Researcher: The target is an immunity 50 family protein from Hafniaceae, possibly just one domain of it, and the binder is a 68-residue minibinder.

The target sequence is MWFKFATFNEKVKFMFNNEFPLDMVEFENFIFYARSSLSLVFNTHTVPQVYPDKWNKNEFNALTIKLDFYDIIMFSCNGNTLGFECTPIIESTKDETSLTIIKNGFNLKIKSKTMSIGEISPYLDERWIK

The starting binder is MSEKAKELMKELMKVSRPNPLLHARIVRVIEEEDDAKFAAGLISVIMEDAGETSAEIKELVKQIAEAG

Backbone model:
């Protein structure tokens, strides 16, 4: 499980009954912050089994998920295009997490002391409306 | 959330203080979530991960979910 050592992973465990693959997600953006932190945003069409009741106020078929990395040990990024589908390779221990995204000449690598599950929010992806 | 759920969450924060790591995770959920049933579910997962067996804490979490 890619989220096994992530902080605040209870959201993933509870919402998806421990079954949340980070497969074929859209890589939306990343931000590198001054205090040695980096945030990645992905879009997925994986539907949660459990979610807050307020999500029912609007139709949704997709989620945005934020992954936050703290105490950056290494960061490299090469390429000029985002918004593609990918399957991030995440390798974690209790002491360190690495993430790799390689797609069509784009190459992003992160190593940090911790990874956190950030905001998970619903939206309606109009490309999938029938 | 109901006023009853809010009062129960205040009590949960009090009784969890002796375990600082558990307390910190519970407080974060209470601050970030406005759906009592969903918050109780998250806290139940946190308790399972920590091996928390306190009957008092388990009962409070159950009552929070029931209060809505």
């Amino acid at each position: 499980m890619w989220f096994k050592f992530a902080t605040f992973n209870e959201k993933v465990k509870f919402m998806f009954n421990n079954e949340f693959p980070l497969d074929m997600v859209e890589f939306e953006n990343f931000i590198f912050y001054a205090r040695s932190s980096l945030s990645l945003v992905f879009n997925t069409h994986t539907v949660p089994q459990v979610y807050p009741d307020k999500w029912n106020k609007n139709e949704f078929n997709a989620l945005t998920i934020k992954l936050d990395f703290y105490d950056i040990i290494m960061f490299s990024c090469n390429g000029n295009t985002l918004g593609f589908e990918c399957t991030p390779i995440i390798e974690s221990t209790k002491d360190e997490t690495s993430l790799t995204i390689i797609k069509n000449g784009f190459n992003l690598k992160i190593k940090s002391k911790t990874m956190s599950i950030g905001e998970i929010s619903p939206y309606l992806d109009e490309r999938w409306i029938k | 959330m109901s006023e009853k759920a809010k009062e129960l969450m205040k009590e949960l924060m009090k009784v969890s203080r002796p375990n600082p790591l558990l307390h910190a995770r519970i407080v974060r959920v209470i601050e970030e979530e406005d759906d009592a049933k969903f918050a109780a579910g998250l806290i139940s997962v946190i308790m399972e991960d920590a091996g928390e067996t306190s009957a008092e804490i388990k009962e409070l979490v159950k009552q929070i979910a029931e209060a809505g």

Where do they meet?

Modeller: The target's site combines helical residues E10, K11, K13, F14, M15, D53 and K54 with loop residues F8, V50, Y51 and P52. All structures and effects on binding here are a prediction model's best guesses, not measurements.

From the binder's helix 3, F38 nestles against target F14, M15, V50, Y51 and P52. Binder L42, V45 and I46 cover the stretch around target E10, and D49 forms a salt bridge with target K13. In helix 2, R25 pairs with target E10 and R28 rests on target F8. The binder's loop between these helices reaches target P52, D53 and K54.

Researcher: Round 1 makes R28N in helix 2 and E33D in the loop. What happens?

Modeller: The pair is a predicted loss against the starting design, which remains the current lead. Binder R28 lies against the ring of target F8, whereas the shorter asparagine only grazes it. Position 33 skims target P52 with either acid. Reduced cover of F8 is a plausible cause, though the substitutions are not separated.

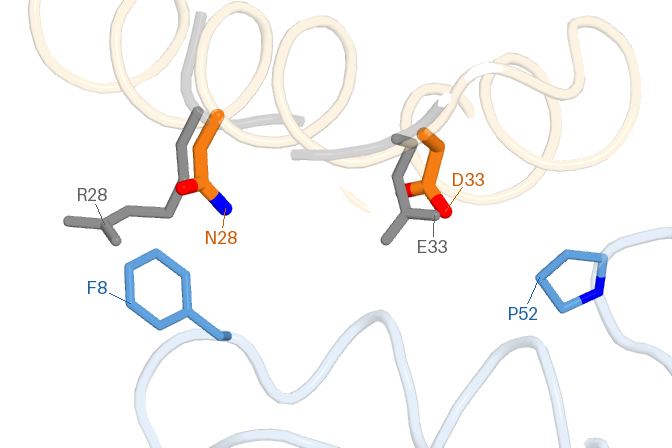
R28N and E33D beside target F8 and P52, with old side chains in gray, new ones in orange and target residues in blue. These views use one predicted model apiece and draw its polar contacts as dashes; the description keeps to bonds found in a majority of the models.

Researcher: Round 2 tries R28H with L42I, in helix 3. How does that compare?

Modeller: It is computed to be favorable, and both enter the current lead. Histidine keeps the contact with target F8, and isoleucine, like leucine, sits against target E10, K11 and F14. Target K11 now also forms a salt bridge with binder E33 and touches binder F38, although binder D49 comes near the like-charged target E10. The new shapes may seat the binder better around K11, but neither can take sole credit.

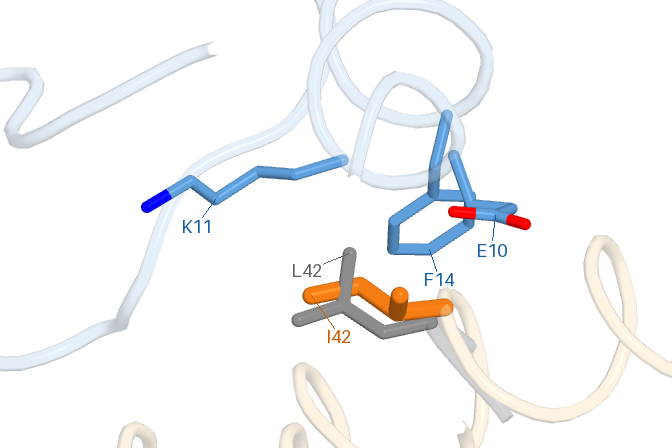
L42I with target E10, K11 and F14.

Researcher: What about A24I in helix 2, D35E in the loop and A50M in helix 3, in round 3?

Modeller: Together they give a predicted gain, and all are carried forward. Binder D35 touches target P52 and hydrogen-bonds to the backbone of D53. Glutamate, one carbon longer, keeps those contacts, extends along D53 and K54, and adds a hydrogen bond to the K54 backbone. That reach may offset staying close to the negative charge of D53. Positions 24 and 50 make no lasting target contact before or after, so their share is unclear.

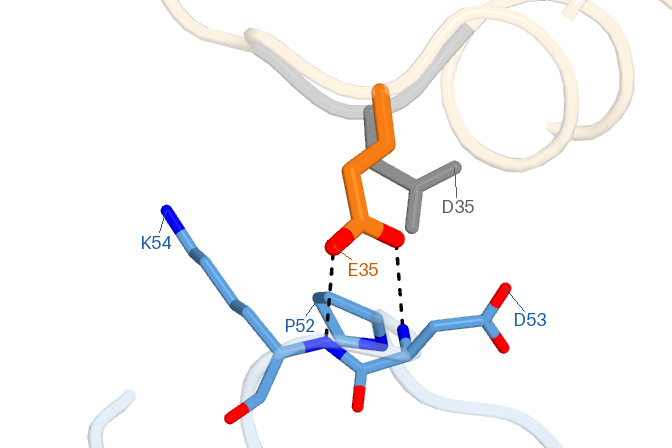
D35E with target P52, D53 and K54.

Researcher: Round 4 pairs H28Y with I42N. What is the result?

Modeller: A large predicted loss against the current lead. Tyrosine still lies on target F8. Asparagine hydrogen-bonds to the backbone of target K11 but gives up isoleucine's contact with F14. Binder E33 loses its salt bridge, and F38 comes away from target K11 and V50. The hydrogen bond may be poor compensation for nonpolar cover of an aromatic ring.

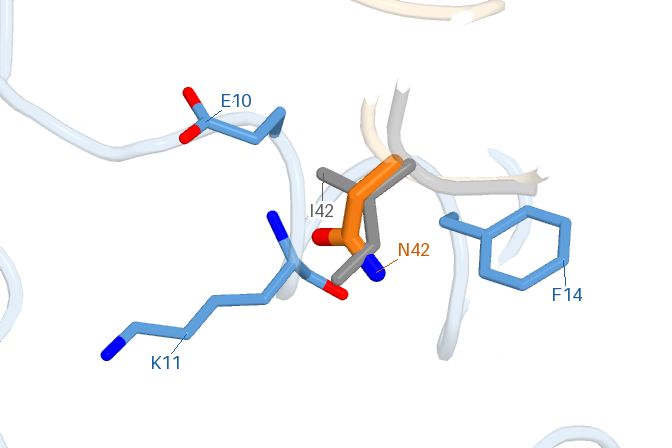
I42N with target E10, K11 and F14.

Researcher: And H28E with E35D, in round 5?

Modeller: That is computed to be unfavorable. Glutamate at 28 hardly reaches target F8, and aspartate at 35 lets go of target K54 while remaining near the charge of D53. Binder E33 and F38 also lose target K11, and I42 loses E10. Thinner contact at both substituted positions probably contributes.

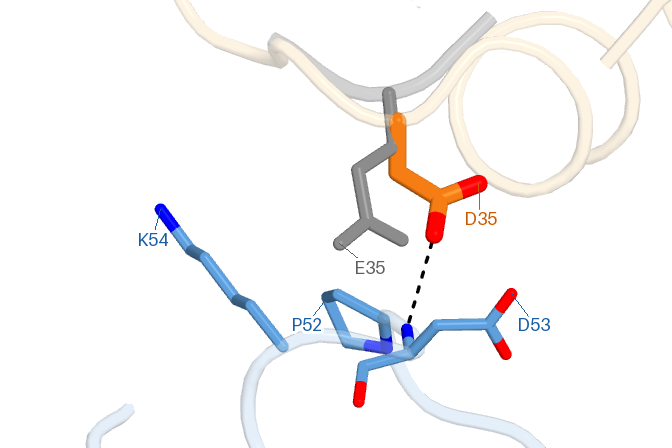
E35D with target P52, D53 and K54.

Researcher: Round 6 puts I42H and I46Y into helix 3. How do they fare?

Modeller: They are predicted to be strongly deleterious, and the binder has no reliable placement. In the current lead, both isoleucines lie against target E10, with I42 also meeting K11 and F14. Rings with polar groups may fit this close-packed face poorly, but there are no trustworthy new contacts to check.

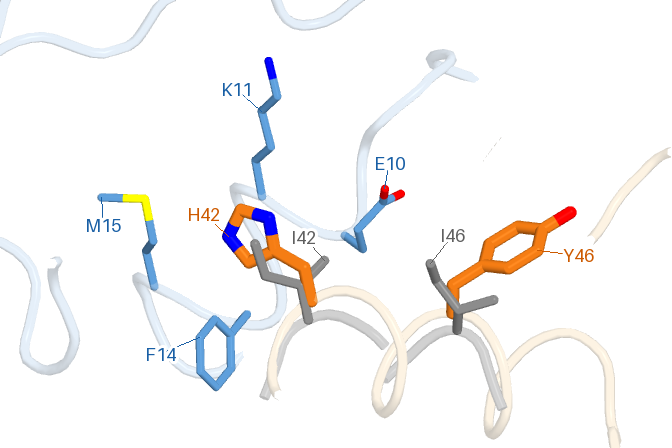
I42H and I46Y with target E10, K11, F14 and M15.

Researcher: What do E33A and I42F do in round 7?

Modeller: They bring a large predicted loss. Alanine has no charge, so the salt bridge to target K11 disappears. Phenylalanine meets the same target residues as isoleucine, yet binder F38 parts from target K11 and E35 no longer packs against K54. The bulkier ring may shift the binder, though the missing charge pair could matter too.

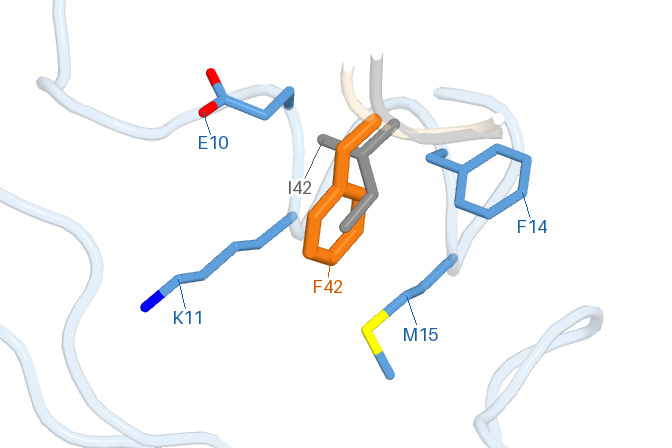
I42F with target E10, K11, F14 and M15.

Researcher: Round 8 combines E35M with G41Y, in helix 3. What comes out?

Modeller: The combination is computed to be highly unfavorable, with no dependable binding geometry. Methionine lacks the carboxylate with which binder E35 can accept hydrogen bonds from the target backbone. Binder G41 only brushes target F14, and a tyrosine there may demand too much room.

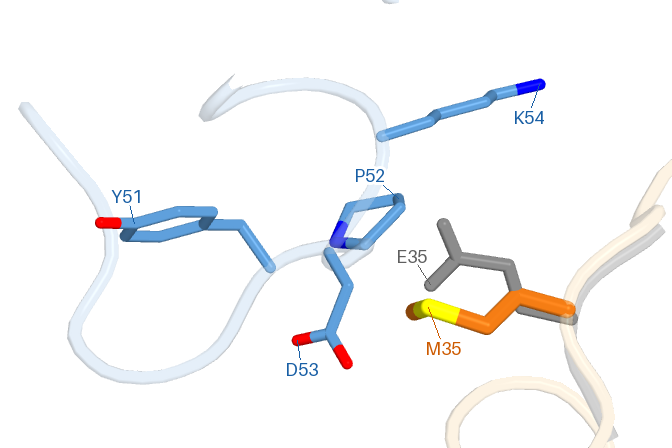
E35M with target Y51, P52, D53 and K54.

Researcher: How about E35R and V45L in round 9?

Modeller: The predicted loss is large, and the docking is uncertain. Arginine might seem a good partner for target D53, but it cannot accept backbone hydrogen bonds as glutamate does, and it brings positive charge toward K54. Leucine may also outgrow the place that binder V45 fills against target E10, K13 and F14.

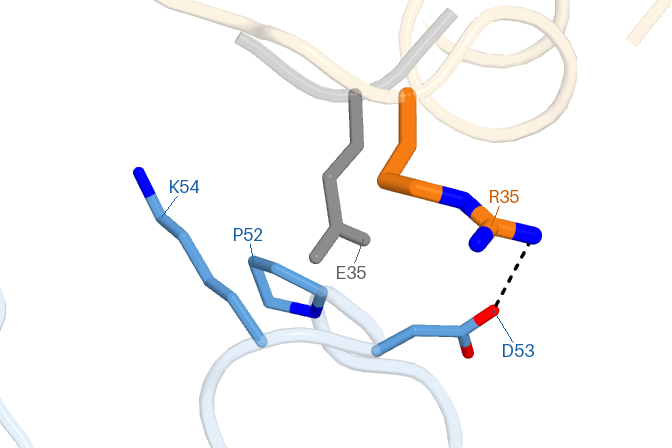
E35R with target P52, D53 and K54.

Researcher: Round 10 restores starting residues through H28R, E35D and I42L. Where does that land?

Modeller: It is predicted to be deleterious. Arginine still covers target F8 and adds a hydrogen bond to the backbone of target I117, but sits near the positive K11. Aspartate loses target K54. Leucine keeps isoleucine's partners, while binder E33 and F38 lose K11. Since I24 and M50 are still present, the comparison supports H28, E35 and I42 as a group.

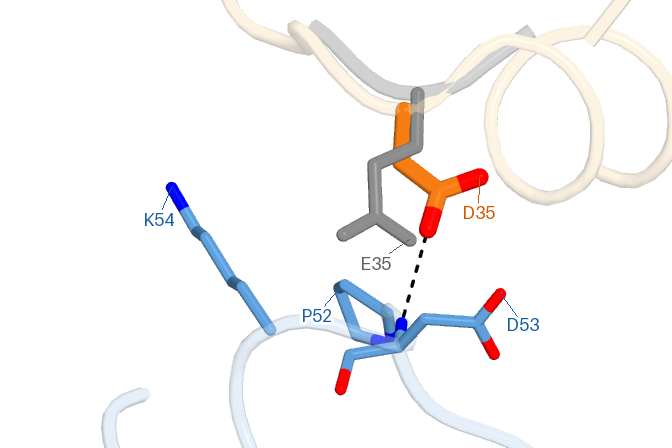
E35D with target P52, D53 and K54.

Researcher: Round 11 makes E33L, E35A and F38R. What is the prediction?

Modeller: A large loss, with no credible arrangement of the complex. The loop gives up the acids that engage target K11 and the D53 and K54 backbone. Arginine also puts a charge where binder F38 occupies a largely nonpolar patch around target F14, M15 and V50. Any of these could be costly.

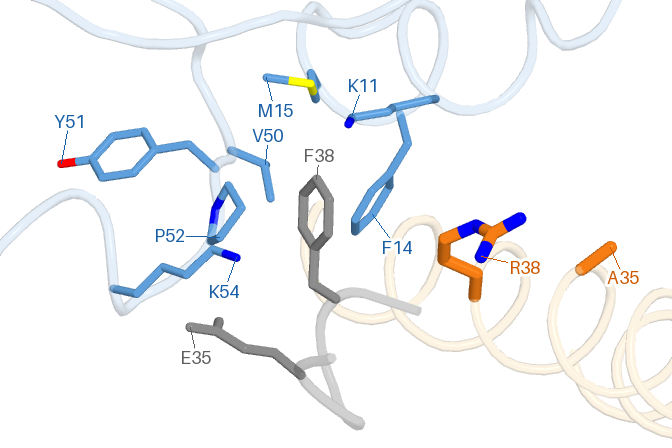
F38R and E35A, with the variant laid onto the earlier design's pose, beside target K11, F14, M15, V50, Y51, P52 and K54.

Researcher: And E35K with F38Y, in round 12?

Modeller: These are computed to be strongly unfavorable, and the binder's position is unresolved. Tyrosine keeps the ring but adds a hydroxyl that may be hard to accommodate in the nonpolar patch. Lysine reverses the charge at 35 and cannot accept the backbone hydrogen bonds. Tyrosine's own effect therefore stays unknown.

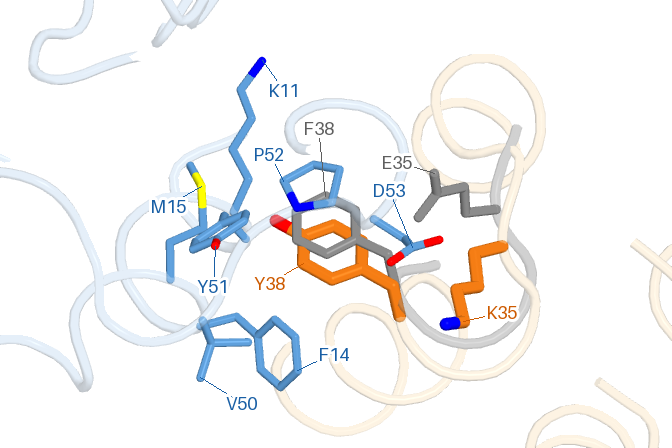
F38Y and E35K with target K11, F14, M15, V50, Y51, P52 and D53.

Researcher: Round 13 tries H28S and D49Q. How does it go?

Modeller: The pair is predicted to be severely deleterious, leaving no trustworthy model of the interface. Serine is probably too small to cover target F8 as histidine does. Glutamine removes the charge near target E10, but with it goes the ability to form a salt bridge with K13.

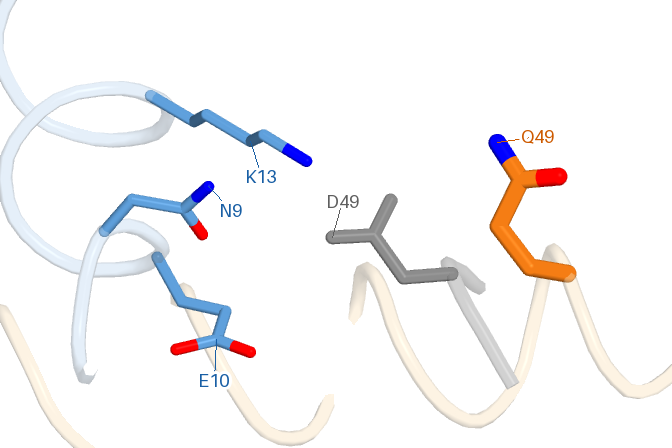
D49Q, with the variant laid onto the earlier design's pose, beside target N9, E10 and K13.

Researcher: What follows from E35D, I42L and D49S in round 14?

Modeller: A large predicted loss. Serine touches and hydrogen-bonds to target E10, but the K13 salt bridge is gone. Aspartate at 35 falls short of target K54, while leucine at 42 keeps the same neighbors. Binder R25 now touches target F8 in place of H28, and binder E33 and D34 lose their bridges to K11 and K54. Relieving repulsion at E10 apparently does not repay these losses.

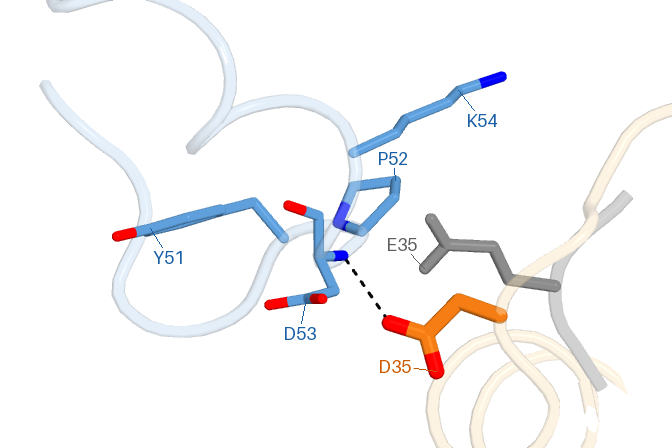
E35D with target Y51, P52, D53 and K54.

Researcher: Round 15 is M47L alone, in helix 3. What does it do?

Modeller: It is predicted to be beneficial and joins the current lead. Neither side chain makes lasting contact with the target, so the interface does not explain the result. Leucine is less flexible and suits helices, and it might steady the binder's own fold.

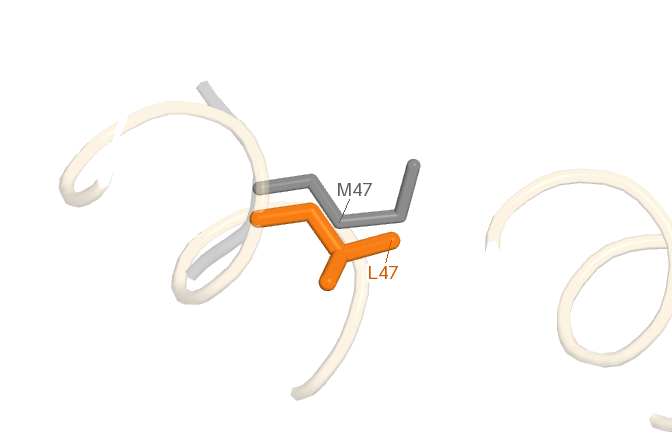
M47L, with no target residue close enough to be drawn.

Researcher: And R25S, in round 16?

Modeller: That is predicted to be roughly neutral, and the current lead keeps R25. Serine gives up the salt bridge to target E10 and finds no steady replacement. This bridge seems to add little, perhaps because water competes well for both charges.

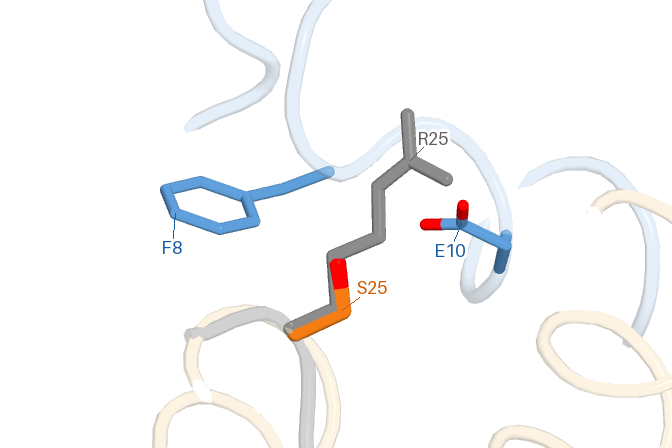
R25S with target F8 and E10.

Researcher: Round 17 changes helix 3 with G41L, I42V and V45S. What is the effect?

Modeller: It is computed to be very unfavorable. Leucine at 41 gains real contact with target F14, but valine at 42 loses it, and serine at 45 keeps F14 while leaving E10 and K13. Binder F38 slips off target V50, though R25 now packs against E10. Moving bulk from 42 and 45 to 41 seems to spoil the fit.

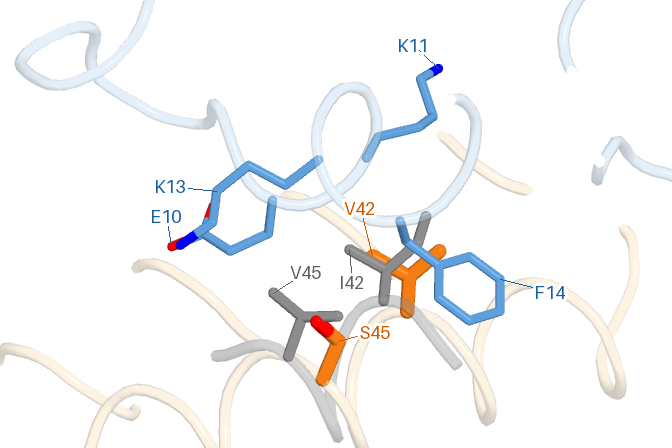
I42V and V45S with target E10, K11, K13 and F14.

Researcher: What about E33D, F38I and I46V in round 18?

Modeller: They amount to a large predicted loss. Of the whole patch covered by binder F38, isoleucine retains only target P52, suggesting that being nonpolar is not enough without the ring's reach. Aspartate at 33 loses the bridge to target K11, while valine at 46 still touches E10. The loop's contacts shift too: binder E35 releases target K54, the E32 backbone hydrogen-bonds to it, and D34 meets P52.

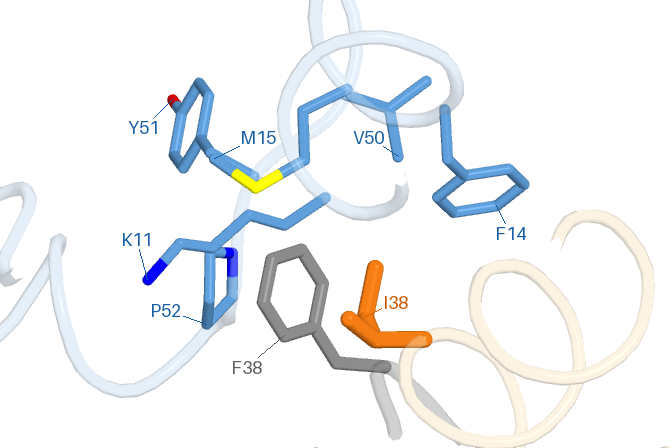
F38I with target K11, F14, M15, V50, Y51 and P52.

Researcher: Round 19 makes E35F, V45I and I46L. How do they compare?

Modeller: They are predicted to be strongly deleterious, with no convincing docked structure. Phenylalanine cannot replace glutamate's hydrogen bonds to the target backbone. The helix substitutions stay nonpolar but alter the shape presented to target E10, K13 and F14, so they may contribute as well.

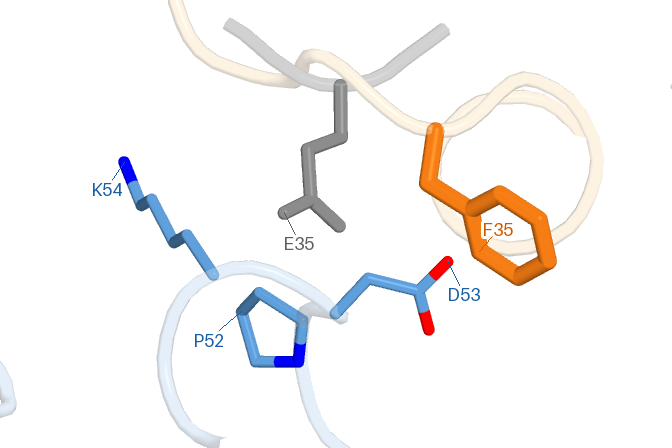
E35F with target P52, D53 and K54.

Researcher: Which design is best overall?

Modeller: The one from round 15, carrying A24I, R28H, D35E, L42I, M47L and A50M. It is a large predicted gain over the start, and its interface is modelled with confidence.

Its sequence is MSEKAKELMKELMKVSRPNPLLHIRIVHVIEEEDEAKFAAGIISVILEDMGETSAEIKELVKQIAEAG

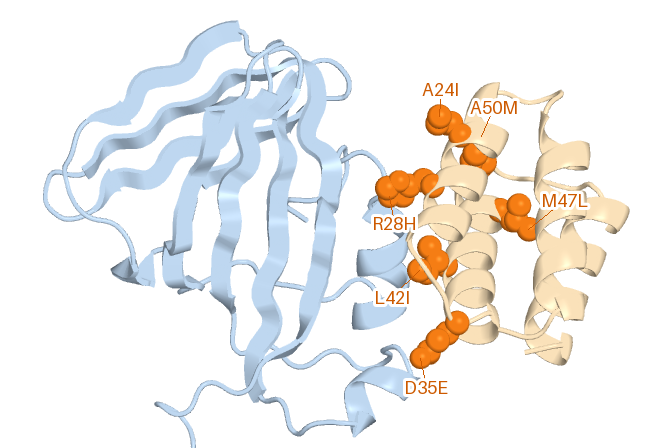
The whole final complex, with the target in pale blue, the binder in pale orange and side chains that differ from the start as orange spheres.

Researcher: So what does this target want from a binder?

Modeller: The predictions favor a closely fitted nonpolar face on helix 3. Binder F38 spans the patch formed by target K11, F14, M15, V50, Y51 and P52, while the compact, branched I42, V45 and I46 cover the surface around target E10, K13 and F14. In helix 2, histidine at 28 supplies a flat side chain against target F8.

Around that core, they favor acids: binder E33 for target K11, D34 for K54, D49 for K13, and E35 to reach the backbone of D53 and K54. Leucine at 47 is favored without touching the target, and the R25 salt bridge appears dispensable.

The predictions argue against replacing F38, putting large side chains at 41, using polar or aromatic residues at 42, shortening or removing the acids at 33 and 35, neutralizing D49, or placing small or acidic residues at 28. Those substitutions all come in combinations, so each warning is an inference about a shared result.